Changing a nanobody against a clostridial thioredoxin-like protein

The starting design was a 118-residue nanobody (VHH), modelled with its CDR2, CDR3 and framework face against a thioredoxin-like fold domain-containing protein from Clostridia. Every structure and binding outcome here was predicted, and none was measured.

Target: MAVDVVVFGTTAPSSGCGCCSTACCDPRQSMEKEAGGLKGSLVERFGEGVRFRYVDIMSKEMKDYPEIQKILNRVHLPLTVINGKPSFHGGLSVEKIAGAVSELLK

Starting nanobody: QVKLEESGGGLVQAGGSLRLSCAASGRTDSLSVVGWFRQTPGKERELVAAIWFETGGTHYADSVKGRFTISRDNAKSTVYLQMNSLKPEDTAVYYCAAFDDEEDVLYWGPGTQVTVSS

Numbering runs sequentially along each chain rather than by an antibody scheme. The binder's V33 and F37 lay against target M58, and its L47, W52 and H59 gathered around target I57. CDR2 also followed the target helix bearing Q69 and L72, while CDR3 met target S59, K60 and K63. Each mutant was made from the current lead, initially this design, and compared with it.

With T55→H, the binder was predicted to grip the target less well. T55, in CDR2, had rested on target P66 and K70 and hydrogen bonded to Q69. The mutant had no reliable placement, perhaps because a ring could not reproduce threonine's compact fit.

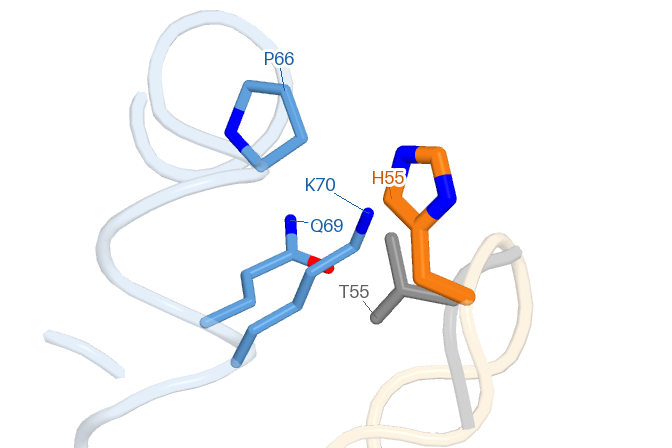
T55→H laid onto the earlier design's pose near target P66, Q69 and K70, with the old side chain gray, the new one orange and target residues blue. Only one of the repeated predictions is pictured each time, with dashes for its possible hydrogen bonds; some don't hold up in repeat predictions, and the text doesn't count them.

Following D104→N in CDR3, the complex showed impaired predicted binding. The aspartate had only grazed target K60, yet its neutral counterpart left the docking uncertain. A negative charge near that lysine may have helped even with little direct contact.

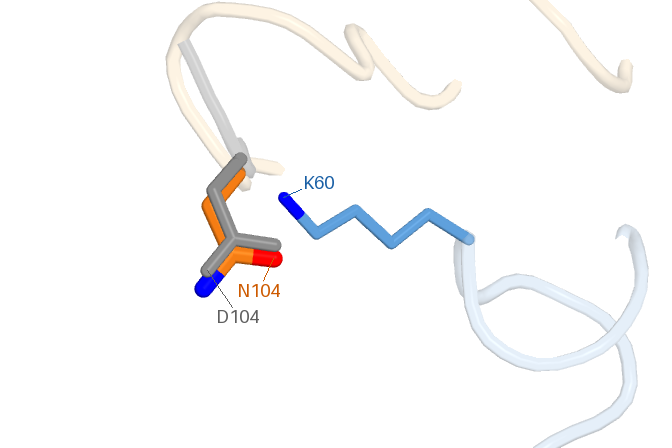
D104→N beside target K60.

Owing to V33→M and A97→V together, the modelled complex weakened. V33 in CDR1 had leaned on target M58, and A97 in CDR3 had brushed it. No dependable arrangement emerged. The larger side chains may have crowded the methionine, though neither could be blamed individually.

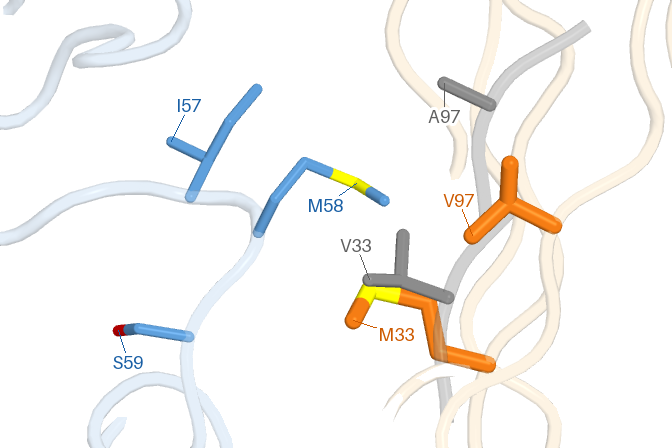
V33→M and A97→V near target I57, M58 and S59.

When G35→V and F99→N were introduced, predicted binding fell. G35 in CDR1 had lain just within reach of target M58, and F99 in CDR3 had covered target S59 and K60. The binder found no convincing position, which could reflect added bulk, the lost ring or both.

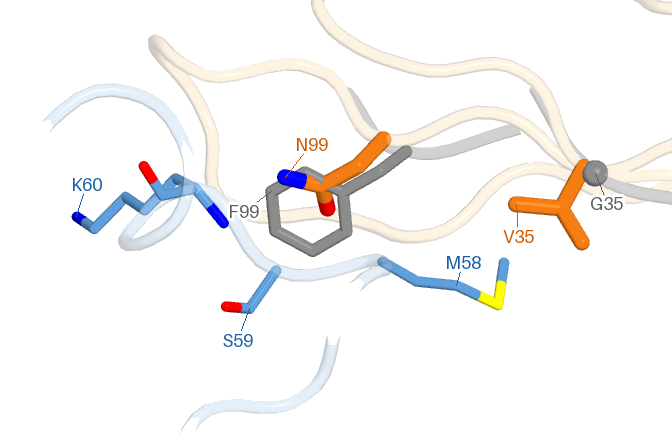
G35→V and F99→N near target M58, S59 and K60.

H59→T in CDR2 was roughly neutral for predicted binding. Histidine had touched target I57, L72 and L77 and hydrogen bonded to the L72 backbone, whereas threonine kept only the L72 packing. Elsewhere, binder T55 gained contact with target Q69, while L47 lost target I57 and D101 lost its packing on target K63. Histidine's extra contacts seemed dispensable, but the starting design remained the lead.

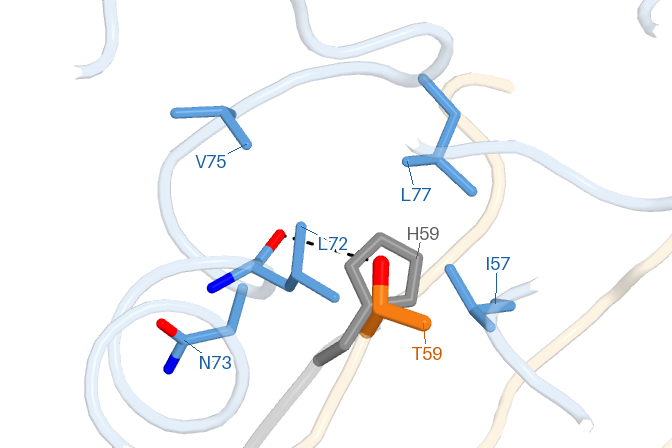
H59→T among target I57, L72, N73, V75 and L77.

With V105→D in CDR3, the binder was predicted to hold the target better. Neither residue made lasting contact with the target, although framework L47 now reached target M58. The contacts did not really explain the gain, which may have been indirect. This mutant became the current lead.

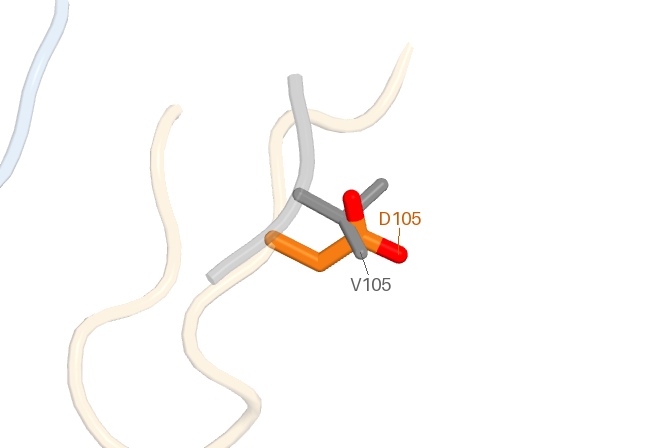
V105→D, with no target residue close enough to be drawn.

Following T55→N, computed binding was severely impaired. The lead's threonine had nestled against target P66, Q69 and K70, with a hydrogen bond to Q69, and the mutant could not be placed with confidence. Asparagine can hydrogen bond too, so threonine's branched shape probably mattered as well.

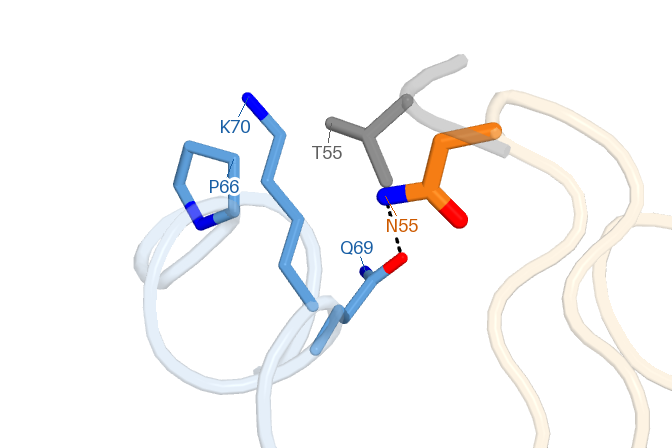
T55→N beside target P66, Q69 and K70.

With G35→K and D104→S combined, the modelled complex weakened sharply. G35 had skimmed target M58, and D104 by now rested on target K60. The docking became unreliable. A long, charged chain beside the methionine and the loss of an acid beside the lysine were both plausible causes.

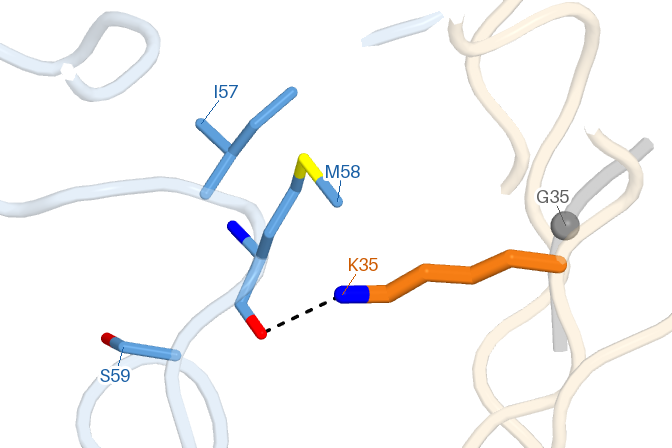
G35→K near target I57, M58 and S59.

When G57→W was introduced into CDR2, expected binding dropped. Glycine had hardly reached target Q69, whereas tryptophan lay across Q69 and K70. Binder T55, however, lost target P66 and K70, and L47 lost target M58 as F99 picked it up. The large ring appeared to displace useful contacts.

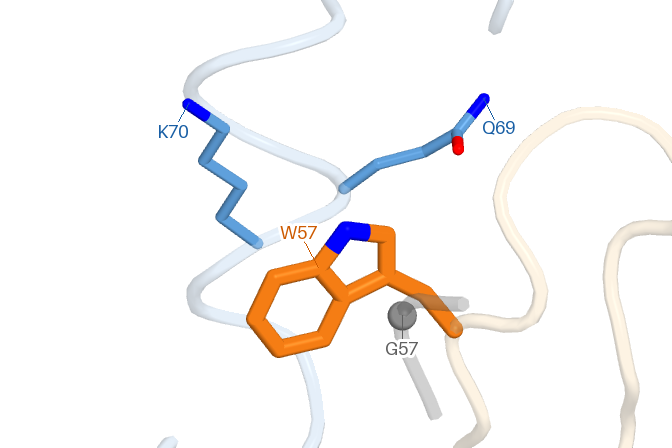
G57→W against target Q69 and K70.

The pair V33→Y and T55→R was strongly unfavorable for predicted binding. Valine had sat on target M58 and threonine on target P66, Q69 and K70. With much bigger residues at both sites, no trustworthy complex formed. Either could have been responsible, though T55 had already resisted replacement on its own.

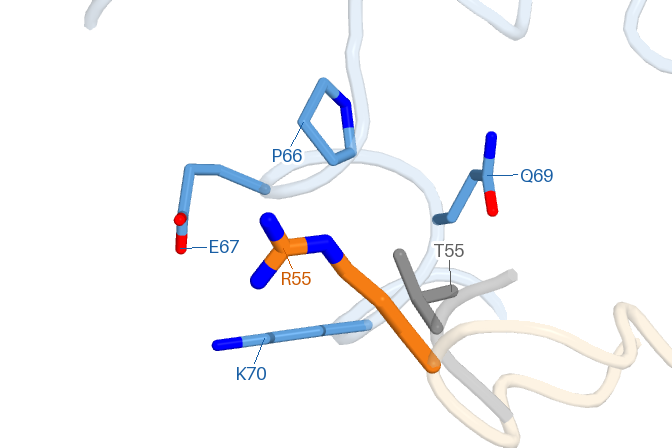
T55→R near target P66, E67, Q69 and K70.

With V33→P, the binder gripped the target better in the prediction. Proline kept valine's contact with target M58, while target K63 gained a backbone hydrogen bond with binder S32 and a salt bridge with binder E54. Proline is compact, nonpolar and rigid, so it may have steadied CDR1 without crowding the methionine. The change joined V105→D in the current lead.

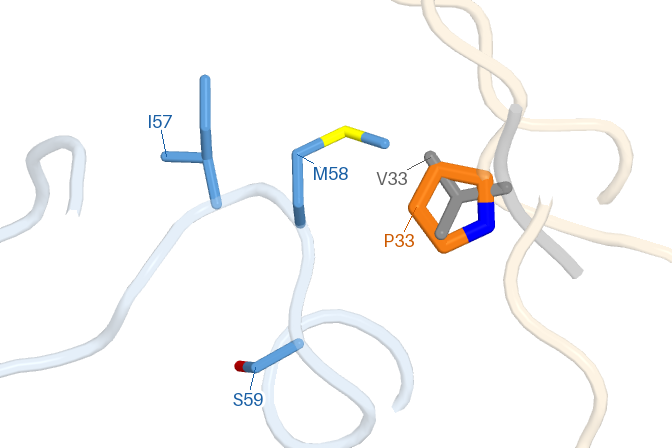
V33→P near target I57, M58 and S59.

Following L106→Q in CDR3, predicted binding declined. Leucine had made glancing contact with target M58, but glutamine made none that persisted, and the bond between binder S32 and target K63 disappeared. Even the rim of the methionine's site seemed to prefer a hydrophobic residue.

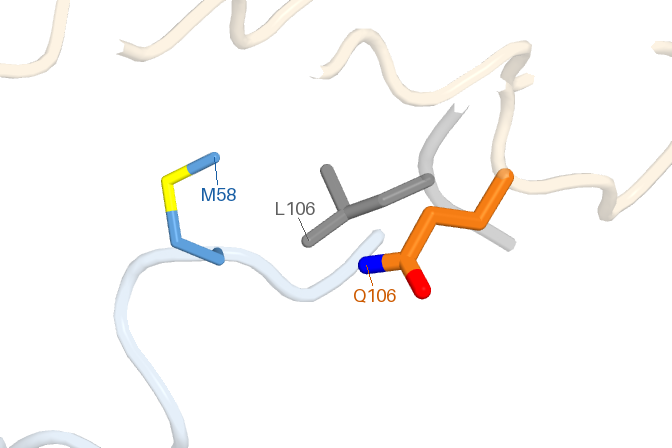
L106→Q near target M58.

Owing to G35→P and F99→G, the modelled complex weakened greatly. Proline pressed on target M58, which G35 had only brushed, and glycine gave up F99's contact with target K60. Binder A50 and W52 also gained M58, but F37 lost it, and the links from binder S32 to target K63 and binder R45 to target P13 vanished. The methionine appeared to have shifted in its seat, though the two changes' effects could not be separated.

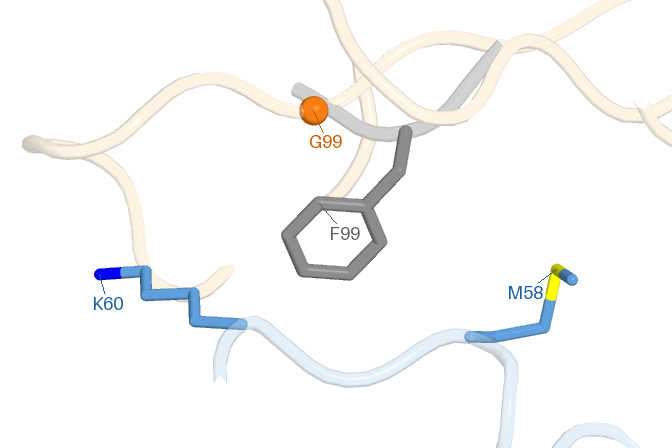
F99→G near target M58 and K60.

When G35→E was introduced, predicted binding fell steeply. Glycine had sat at the edge of target M58, and glutamate left the binder without a credible position. This isolated change, alongside the earlier pairs, suggested that the methionine needed the room glycine left open.

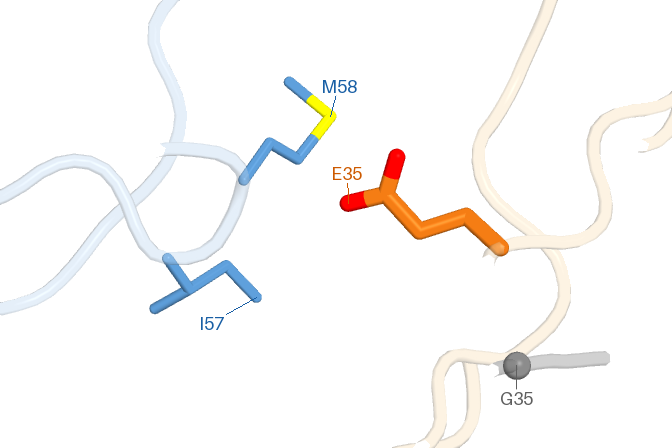
G35→E near target I57 and M58.

W52→Y together with F99→R was favorable for predicted binding. Tyrosine kept tryptophan's contacts with target M62, Q69 and L72, and traded packing on target I57 for a hydrogen bond to its backbone. Arginine retained F99's contact with target K60, added S59 and hydrogen bonded to the M58 backbone. Binder E54 gained a bond to target Q69, while S32 and H59 lost their hydrogen bonds and D104 its packing on target K60. The new bonds to the target loop plausibly outweighed those losses, but neither change was tested alone. Both entered the current lead.

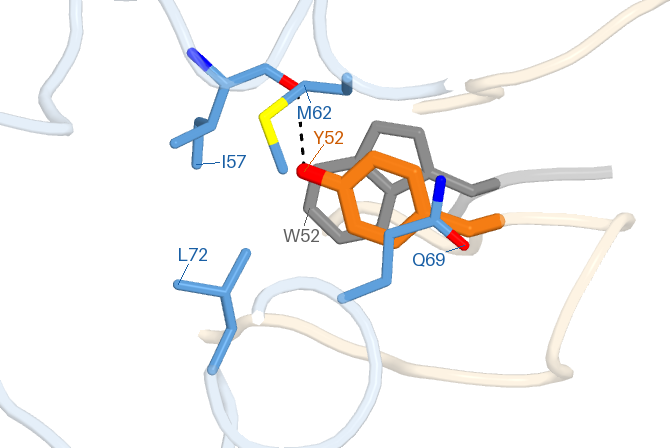
W52→Y among target I57, M62, Q69 and L72.

With T58→A in CDR2, the predicted grip was about the same. Both residues formed a backbone-to-backbone hydrogen bond with target N73, which likely explained why the side chain mattered little. The lead kept its threonine.

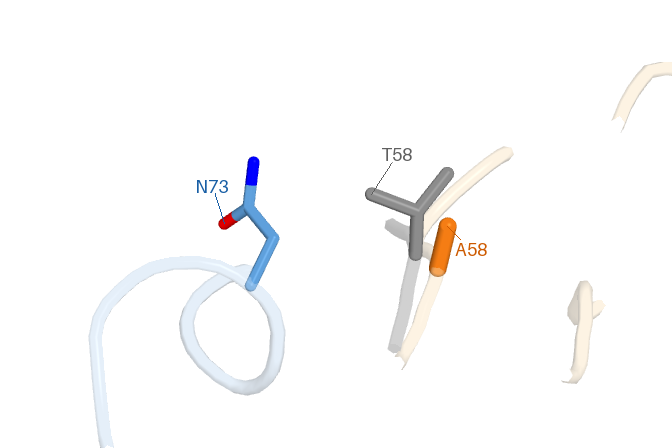
T58→A beside target N73.

The best design overall carried V33→P, W52→Y, F99→R and V105→D. It was predicted to bind far better than the start, with a confidently modelled interface.

Final nanobody: QVKLEESGGGLVQAGGSLRLSCAASGRTDSLSPVGWFRQTPGKERELVAAIYFETGGTHYADSVKGRFTISRDNAKSTVYLQMNSLKPEDTAVYYCAARDDEEDDLYWGPGTQVTVSS

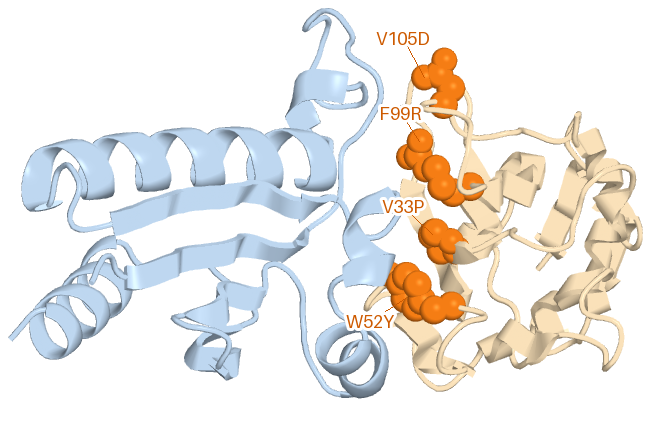
The whole final complex, with the target pale blue, the binder pale orange and side chains that differ from the start as orange spheres.

For this target, the predictions favored a roomy, nonpolar seat for its M58, built from binder P33, F37, L47 and L106, with glycine retained at binder position 35. They favored hydrogen bond donors able to reach the backbone of target I57 and M58, supplied jointly by binder Y52 and R99. Along the target helix, they favored a compact threonine at binder position 55, bonded to target Q69, and the backbone pairing of binder residue 58 with target N73. An acid suited binder position 104, which formed a salt bridge with target K60 in the final model, and aspartate at 105 helped for unclear reasons. Binder D62 and K65 added hydrogen bonds to target H76 and V75 but were never varied, while positions 58 and 59 tolerated smaller residues. The predictions argued against filling the space at binder position 35, replacing T55, putting a large ring at 57, neutralizing D104 or making L106 polar.